The surface that this antibody covered was a set of strands and connecting loops, rich in serines and acidic residues, together with a loop from the far end of the chain. It belonged to a BON domain-containing protein from Pseudomonadota. All the structures and outcomes here were computed, with each design judged at its predicted interface, and none was measured.

The target sequence was: MIKPFQDDESATSIGDLSVENSTSAVVISGSLEVTRDKAGLKRARALKQFADAVVEQLEADGDLPDKVATAKAPVEEVDNPFR

The starting antibody Fv was: VH: QVHLQQSGAELLRPGTSVKMSCKASGYTFTNYIIGWTKQRPGHGLEWIGDINPEDGDTNYNEKFKGKATLTADKSSSTAYMQFSSLTSEDSAIYYCARAKLLGKFYTAFRYWGQGTSVTVSS VL: DIILTQDELSNPVTSGESVSISCRSSKSLYKPFVATRLNWFLQRPGQSPQLLIYLVYLRRSGVSDRFSGSGSGTDFTLEISRVKAEDVGVYYCQQILYLPLTFGGGTKLEIK

Predicted starting complex, target first:
Amino acid sequence: MIKPFQDDESATSIGDLSVENSTSAVVISGSLEVTRDKAGLKRARALKQFADAVVEQLEADGDLPDKVATAKAPVEEVDNPFR
Amino acid sequence: QVHLQQSGAELLRPGTSVKMSCKASGYTFTNYIIGWTKQRPGHGLEWIGDINPEDGDTNYNEKFKGKATLTADKSSSTAYMQFSSLTSEDSAIYYCARAKLLGKFYTAFRYWGQGTSVTVSS
Amino acid sequence: DIILTQDELSNPVTSGESVSISCRSSKSLYKPFVATRLNWFLQRPGQSPQLLIYLVYLRRSGVSDRFSGSGSGTDFTLEISRVKAEDVGVYYCQQILYLPLTFGGGTKLEIK
């Protein structure tokens, strides 16, 4: 399992989701099918473990800003998750 | 330290073949793909293809199918690219580079070899 | 195949000024729930390409905060503030979302 925000090159998969680490963001792409079976439970557990690790790192940051200081300008795809 | 060391420059005649190498060190060779890129003066950069050393699986740019053959040797942590039926159009610098392929998603190519210069002269 | 078009800079840049380098894609690089896979490289004279920015805007570790990336869909920009002599070279954009993977034609940065 990657250590969220601890490097800028580690990457892994949870099913068909890709997870790419950086020191300022964790980037998740794709989709994940969680079927109602043992394989789906395994994927759901992996997703939970990952999400818990991200939250733990963010909560542990005593100086968490309201907004991360990045060079990112507004992009079209980030303003409409549903269209 | 992640390092990709490429084989030396080649001077070759048309119609021959060349096999160049990319030796990896500083990481687990089978955990990452090796991509290959062609650079000719005035033509920029062209992706040739990549190989997964774990299982030998390859992706090729259709332009280079039948021309390039990508292989990898786990025991020596070395990736290879062979070009056949060389012409003057194959004169270029060839780079190997490391990325990760997560299902169908490429990560960025973060580590590059120093390049292998190929000159094909008649 | 996706064609990435990069414009030439009209003049050499004065050291200390800012420059913007464009990259236009022949097809939108937007996909729902998929981070846009547009990268920027610098190739200094006689050197291999080096990754500067990935996923449009994330700087690789060790890359100066003078470099920033932006854009979406078909239009992308690399901005370089306070240009230095070490920034001289050719800048390439690359998309790694669709096969075949493709690079832009390159934008040469020169300092007068």
């Amino acid at each position: 399992m990657i250590k969220p925000f601890q490097d800028d090159e580690s990457a892994t998969s949870i099913g068909d989701l890709s997870v790419e680490n950086s020191t300022s963001a964790v980037v998740i792409s794709g989709s994940l099918e969680v079927t109602r079976d043992k394989a789906g439970l395994k994927r759901a557990r992996a997703l939970k473990q990952f999400a818990d690790a991200v939250v733990e790192q963010l909560e542990a940051d005593g100086d968490l800003p309201d907004k991360v200081a990045t060079a990112k300008a507004p992009v079209e795809e980030v303003d409409n998750p549903f269209r | 330290q992640v390092h990709l060391q490429q084989s030396g420059a080649e001077l070759l005649r048309p119609g021959t073949s060349v096999k160049m190498s990319c030796k990896a060190s500083g990481y687990t060779f089978t955990n990452y793909i090796i991509g290959w890129t062609k650079q000719r003066p005035g033509h920029g950069l062209e992706w040739i293809g990549d190989i997964n050393p774990e299982d030998g699986d390859t992706n090729y740019n259709e332009k280079f199918k039948g021309k390039a053959t990508l292989t990898a040797d786990k025991s020596s942590s070395t990736a290879y690219m062979q070009f056949s039926s060389l012409t003057s159009e194959d004169s270029a610098i060839y780079y190997c580079a490391r990325a990760k392929l997560l299902g169908k998603f490429y990560t960025a190519f973060r580590y590059w070899g120093q390049g292998t210069s190929v000159t094909v002269s008649s | 195949d996706i064609i990435l078009t990069q414009d030439e800079l009209s003049n050499p840049v004065t050291s200390g000024e800012s420059v913007s380098i464009s990259c236009r894609s022949s097809k939108s690089l937007y996909k729902p729930f998929v981070a846009t896979r547009l990268n920027w490289f610098l190739q200094r004279p006689g050197q291999s390409p080096q990754l500067l920015i990935y996923l449009v805007y994330l700087r690789r570790s060790g890359v100066s905060d003078r470099f920033s990336g932006s854009g979406s869909g078909t239009d992308f920009t690399l901005e370089i503030s306070r240009v230095k002599a070490e920034d001289v070279g050719v800048y390439y954009c690359q998309q790694i979302l669709y096969l075949p993977l493709t690079f832009g034609g390159g934008t040469k940065l020169e300092i007068k």

Numbering ran sequentially along each chain, without an antibody scheme. Each mutant was built on the running best, at first the starting design.

The first mutant combined light-chain p.Tyr54Leu and p.Leu58Phe. The framework tyrosine had grazed target Asp8, Asn21 and Ser22, and the CDR-L2 leucine had grazed target Ser22, Ser24 and Val27. Of the two designs, the better predicted binder was the running best. The phenylalanine rested on target Ala25 and Val27, but the new leucine found no lasting contact. Either substitution could have been responsible.

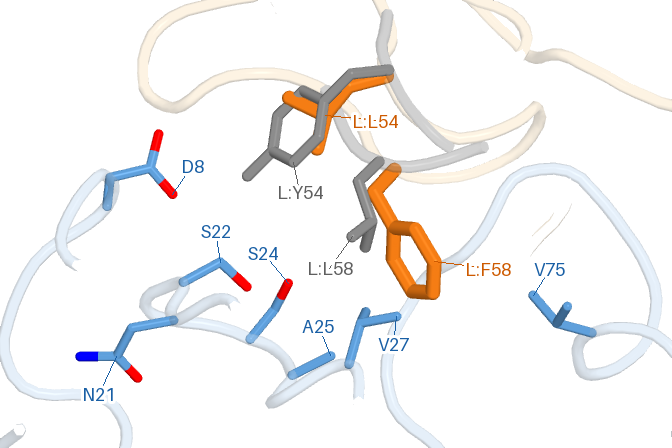
Light-chain p.Tyr54Leu and p.Leu58Phe near target Asp8, Ser22, Ala25 and Val27, with old side chains gray, new ones orange and target residues blue. Here and below, any dashes link polar atoms that lie close in one sampled model; only those that persist from model to model count as bonds in the text.

In CDR-H3, heavy-chain p.Phe105Ser replaced a ring that lay against target Ser18, Ser29 and Gly30. For binding, the prediction was unfavorable. Serine made no stable contact, suggesting that these small target residues left room that needed a larger side chain.

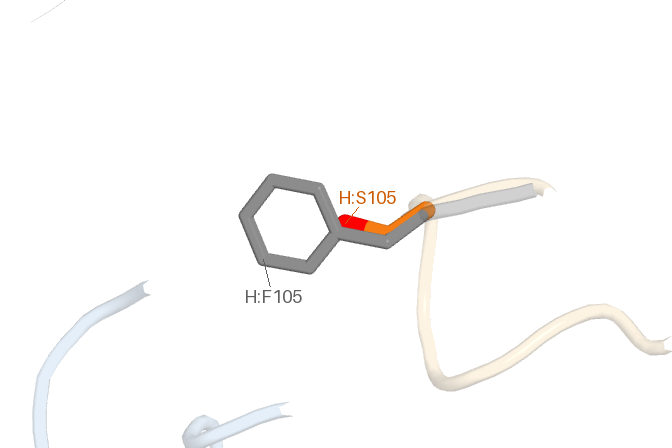
Heavy-chain p.Phe105Ser, with the old binder overlaid on the new pose and no target residue near enough to draw.

Nearby, heavy-chain p.Gly103Pro changed a residue with no lasting hold on the target. This mutant was predicted to bind more strongly and became the running best. Proline settled against target Ser13, and heavy-chain Lys104 gained a salt bridge to target Asp16. Proline restricts the backbone, so it may have held the loop in a shape that suited both contacts.

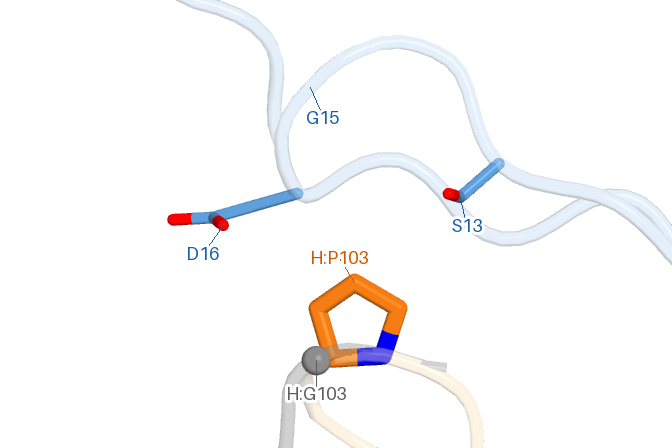
Heavy-chain p.Gly103Pro beside target Ser13, Gly15 and Asp16.

Next, light-chain p.Leu58Lys replaced the leucine that skimmed target Ser22, Ser24, Ala25 and Val27. Relative to the running best, it weakened the modelled association. Lysine hydrogen-bonded to both serines and leaned on the valine, but the pose shifted. Despite some gains elsewhere, hydrogen bonds were lost from heavy-chain Lys100 to target Ala11 and from light-chain Ser61 to target Asp8. The new contacts may not have repaid that disturbance.

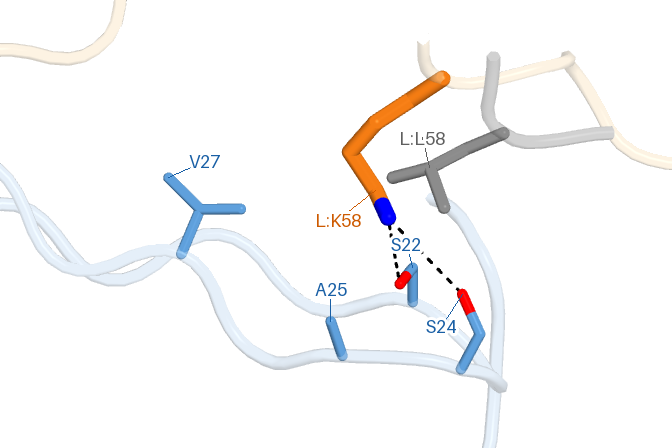
Light-chain p.Leu58Lys among target Ser22, Ser24, Ala25 and Val27.

Heavy-chain p.Arg110Ser came with light-chain p.Ser28Met. The CDR-H3 arginine had hydrogen-bonded to the backbone of target Asp8 and pressed against target Glu9, while the CDR-L1 serine had no steady partner. In computed binding, the running best held a large advantage. The new serine only brushed Glu9, methionine stayed unengaged, and the pose moved. Losing a long, positive side chain beside an acidic loop was a plausible cause, though it was not tested alone.

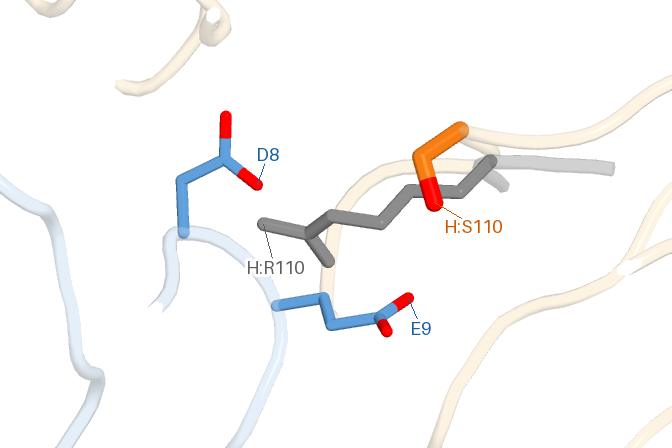
Heavy-chain p.Arg110Ser next to target Asp8 and Glu9.

Another mutant paired heavy-chain p.Pro103Leu, where proline met target Ser13, with light-chain p.Val34Ala, where a CDR-L1 valine grazed target Ser29 and Gly30. This was a predicted setback. Leucine only skimmed target Gly15 and Asp16, and alanine kept a faint touch on Ser29. The pose shifted and neighboring CDR-H3 contacts fell away, consistent with proline shaping the loop, although the alanine may have contributed.

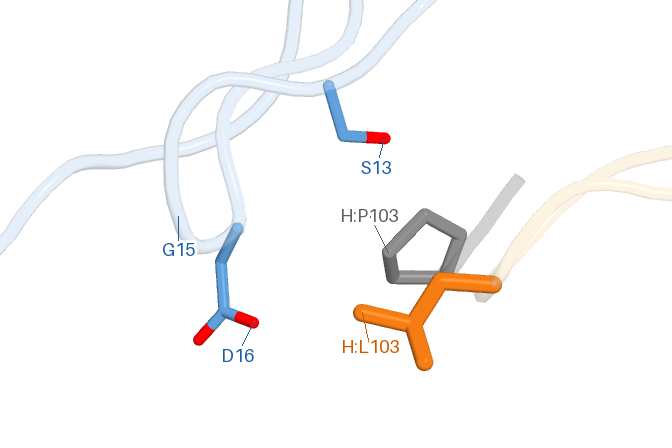
Heavy-chain p.Pro103Leu with target Ser13, Gly15 and Asp16.

In CDR-L1, light-chain p.Phe33Asn altered a residue whose backbone hydrogen-bonded to that of target Gly30. Between mutant and running best, the prediction preferred the running best. The backbone bond survived, so the contacts did not explain the difference.

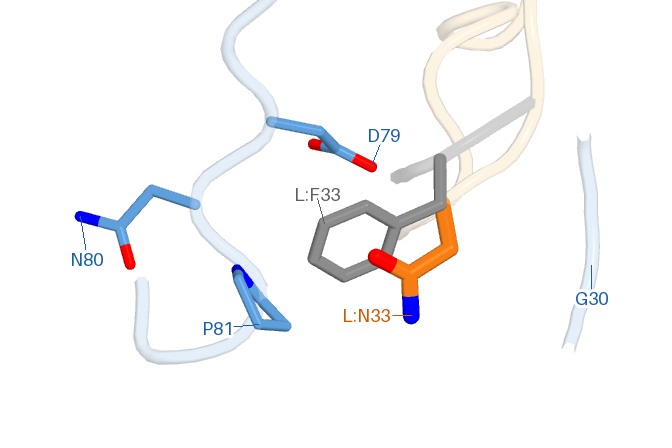
Light-chain p.Phe33Asn near target Gly30, Asp79, Asn80 and Pro81.

Light-chain p.Phe33Asn then appeared alongside light-chain p.Ser61Ile, at a CDR-L2 serine whose backbone bonded to target Asp8. Together they had essentially no effect on predicted binding and were not kept. Both backbone bonds remained, and isoleucine added packing against target Asp8 and Thr23. Since the asparagine alone had cost something, the isoleucine apparently made up for it.

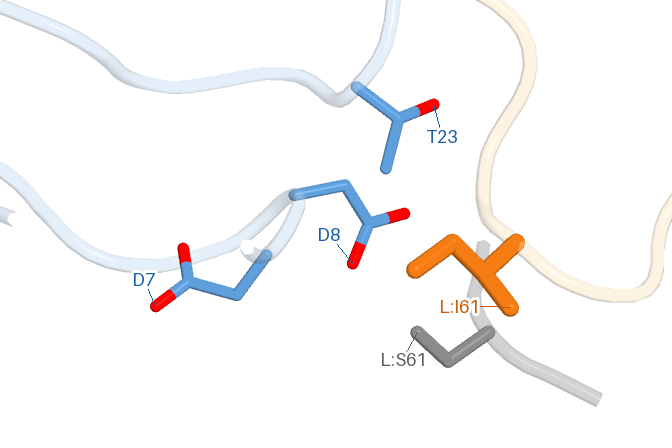
Light-chain p.Ser61Ile beside target Asp7, Asp8 and Thr23.

Then came heavy-chain p.Phe105Ile with light-chain p.Tyr54Trp. The phenylalanine had covered target Ser18, Ser29 and Gly30, and the tyrosine by now hydrogen-bonded to the backbone of target Asp8. The mutant was expected to bind more tightly, and both substitutions were carried forward. Isoleucine lay against target Ser18 and Glu20, and tryptophan against target Glu20 and Ser22. Fuller coverage of that strand may have outweighed the loss of salt bridges to target Glu9 and Asp16, but neither substitution could take sole credit.

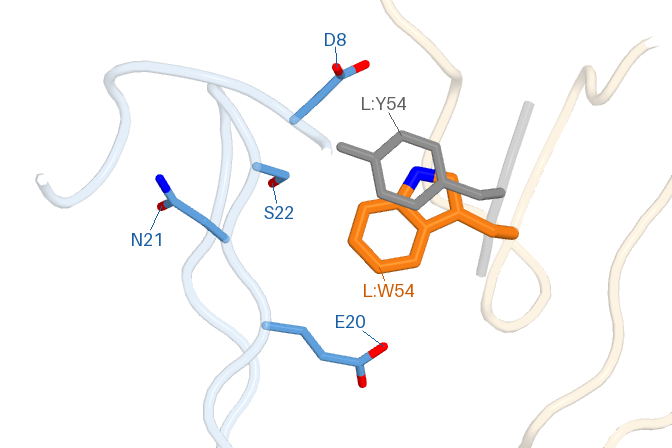
Light-chain p.Tyr54Trp with target Asp8, Glu20, Asn21 and Ser22.

Heavy-chain p.Pro103Gly and light-chain p.Trp54Tyr restored two starting residues, removing proline from target Ser13 and Asp16 and tryptophan from target Glu20 and Ser22. Compared with the running best, the computed association weakened. Tyrosine recovered its bond to the target Asp8 backbone, but glycine held nothing, and heavy-chain Lys104 lost its packing against target Asp16. That fitted proline's earlier benefit while leaving tryptophan's share unresolved.

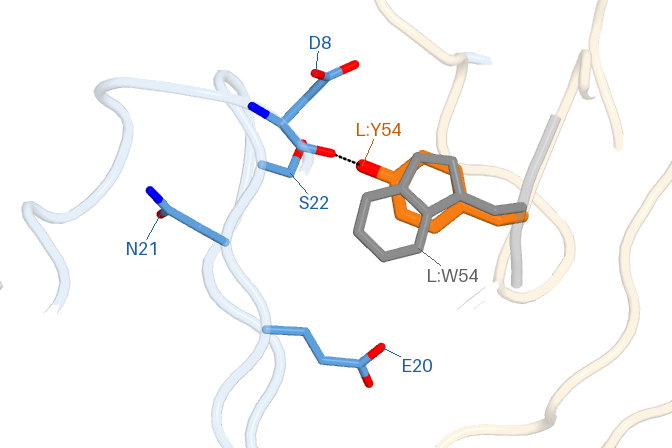
Light-chain p.Trp54Tyr with target Asp8, Glu20, Asn21 and Ser22.

In CDR-L2, light-chain p.Leu55Tyr and p.Leu58Met replaced one leucine seated on target Val27 and another that grazed it and the adjoining loop. The predicted advantage went to the running best. Tyrosine kept the valine contact and hydrogen-bonded to target Glu20, while methionine touched as lightly as leucine had. Heavy-chain Ile105 lost its contact with that glutamate, so the larger ring may have crowded the site, though its effect was not isolated.

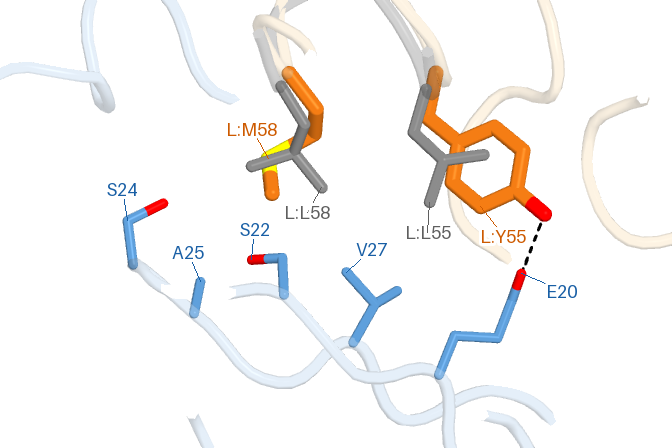
Light-chain p.Leu55Tyr and p.Leu58Met around target Glu20, Ser22, Ser24 and Val27.

Heavy-chain p.Arg110Tyr was joined by light-chain p.Leu58Pro, changing the arginine on target Asp8 and Glu9 and the leucine near target Ser22, Ser24, Ala25 and Val27. By prediction, this was a large setback. Tyrosine preserved the hydrogen bond and lay against both acidic residues, while proline brushed only the serines. The contacts hardly explained so big a drop. The missing positive charge, or a CDR-L2 backbone strained by proline, might have caused it.

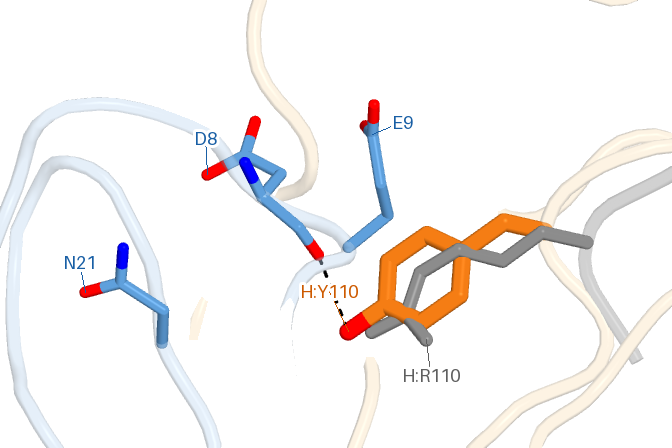
Heavy-chain p.Arg110Tyr near target Asp8, Glu9 and Asn21.

Light-chain p.Arg59Gln exchanged a CDR-L2 arginine in glancing contact with target Asp8 and Thr70. Neither design emerged as the better predicted binder, so the running best stayed. Glutamine still grazed Asp8, suggesting that this peripheral charge mattered little.

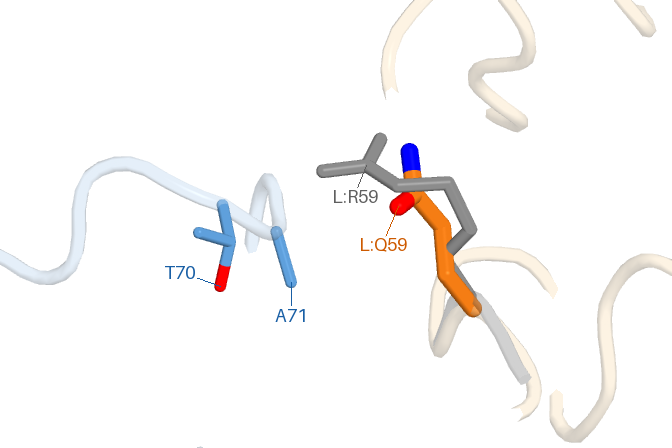
Light-chain p.Arg59Gln beside target Thr70 and Ala71.

Heavy-chain p.Ile105Leu reshaped the side chain resting on target Ser18 and Glu20. Its computed effect was about neutral, and isoleucine was retained. Leucine held only Ser18. Taken with the serine mutant, this suggested that hydrophobic bulk mattered more here than exact branching.

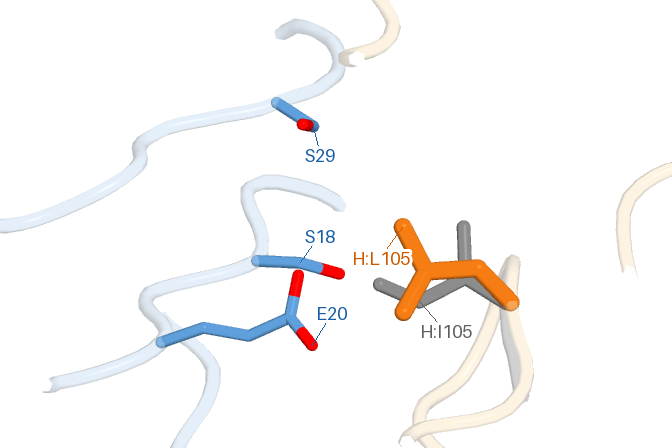
Heavy-chain p.Ile105Leu with target Ser18, Glu20 and Ser29.

Heavy-chain p.Leu101Lys was combined with light-chain p.Ser61Ile. The CDR-H3 leucine had no stable contact, while the serine bonded to target Asp8 through both backbone and side chain. This mutant was predicted to bind more strongly and became the running best. Isoleucine kept the backbone bond and nestled against target Asp8 and Thr23, and heavy-chain Arg98 regained its salt bridge to target Glu9. The packing echoed isoleucine's earlier showing, but the lysine, though it found no steady partner, may also have helped by bringing positive charge near an acidic surface.

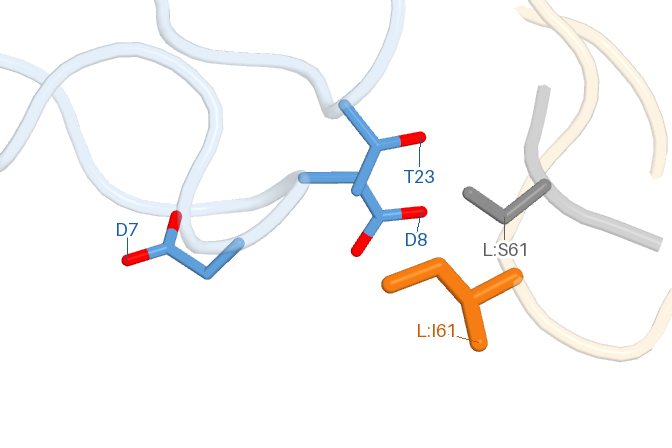
Light-chain p.Ser61Ile among target Asp7, Asp8 and Thr23.

Next door in CDR-L2, light-chain p.Arg60Asn replaced an arginine that only brushed target Asp8. Against the running best, it weakened the predicted association. Asparagine made no lasting contact, light-chain Trp54 lost its packing against target Asp8, and light-chain Ile61 lost both its backbone bond there and its contact with target Thr23. The arginine may have helped position its neighbors.

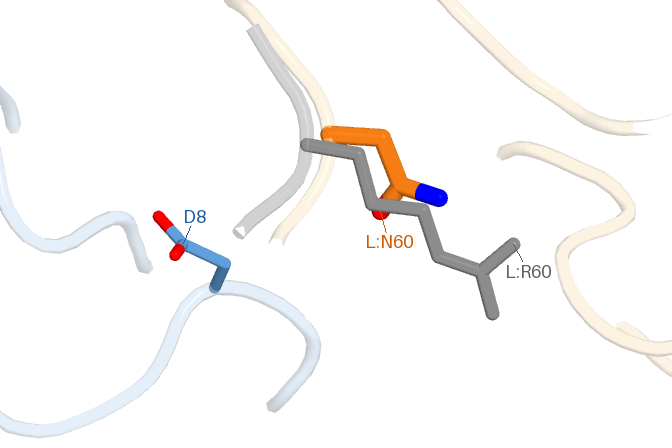
Light-chain p.Arg60Asn near target Asp8.

Heavy-chain p.Thr107Val was paired with light-chain p.Arg60Gly, changing a CDR-H3 threonine on target Glu20 and that same arginine beside target Asp8. In modelled binding, the advantage lay with the running best. Valine maintained the glutamate contact, while glycine engaged nothing, and the same neighboring light-chain contacts disappeared. The repetition pointed toward the arginine, without clearing the valine.

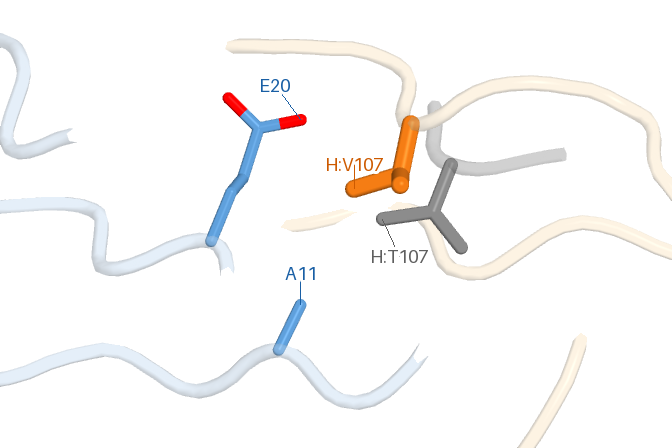
Heavy-chain p.Thr107Val beside target Ala11 and Glu20.

The best design overall therefore carried heavy-chain p.Leu101Lys, p.Gly103Pro and p.Phe105Ile, with light-chain p.Tyr54Trp and p.Ser61Ile. Its predicted binding was far better than that of the starting design, and its interface was modelled with confidence.

Its sequence was: VH: QVHLQQSGAELLRPGTSVKMSCKASGYTFTNYIIGWTKQRPGHGLEWIGDINPEDGDTNYNEKFKGKATLTADKSSSTAYMQFSSLTSEDSAIYYCARAKKLPKIYTAFRYWGQGTSVTVSS VL: DIILTQDELSNPVTSGESVSISCRSSKSLYKPFVATRLNWFLQRPGQSPQLLIWLVYLRRIGVSDRFSGSGSGTDFTLEISRVKAEDVGVYYCQQILYLPLTFGGGTKLEIK

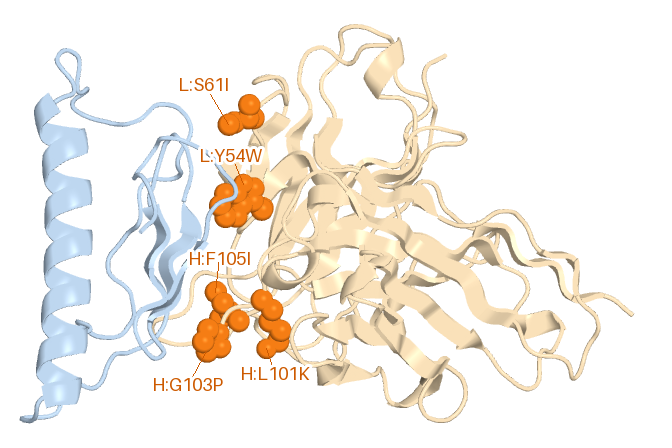
The whole final complex, with the target pale blue, the binder pale orange and side chains that differ from the start as orange spheres.

So what did this target want from a binder? Around the acidic loop at target Asp8 and Glu9, the predictions favored designs with positive charge and close packing: heavy-chain Arg98, Arg110 and Tyr111, with light-chain Arg60 and Ile61. Along the strands, they favored a rigid heavy-chain Pro103 between Leu102 and Lys104, and a sizeable hydrophobic residue at heavy-chain position 105. In the preferred design, target Glu20 was met by heavy-chain Thr107, light-chain Trp54 and a salt bridge from light-chain Arg37, while light-chain Leu55 covered target Val27 and light-chain Phe33 lay against target Gly30.

The predictions argued against serine at heavy-chain position 105, asparagine at light-chain positions 33 and 60, and lysine at light-chain position 58. The largest losses came in the mutants lacking heavy-chain Arg110, though each carried a second substitution. A new hydrogen bond was no guarantee of a better predicted binder, and a residue that scarcely reached the target could still be worth keeping.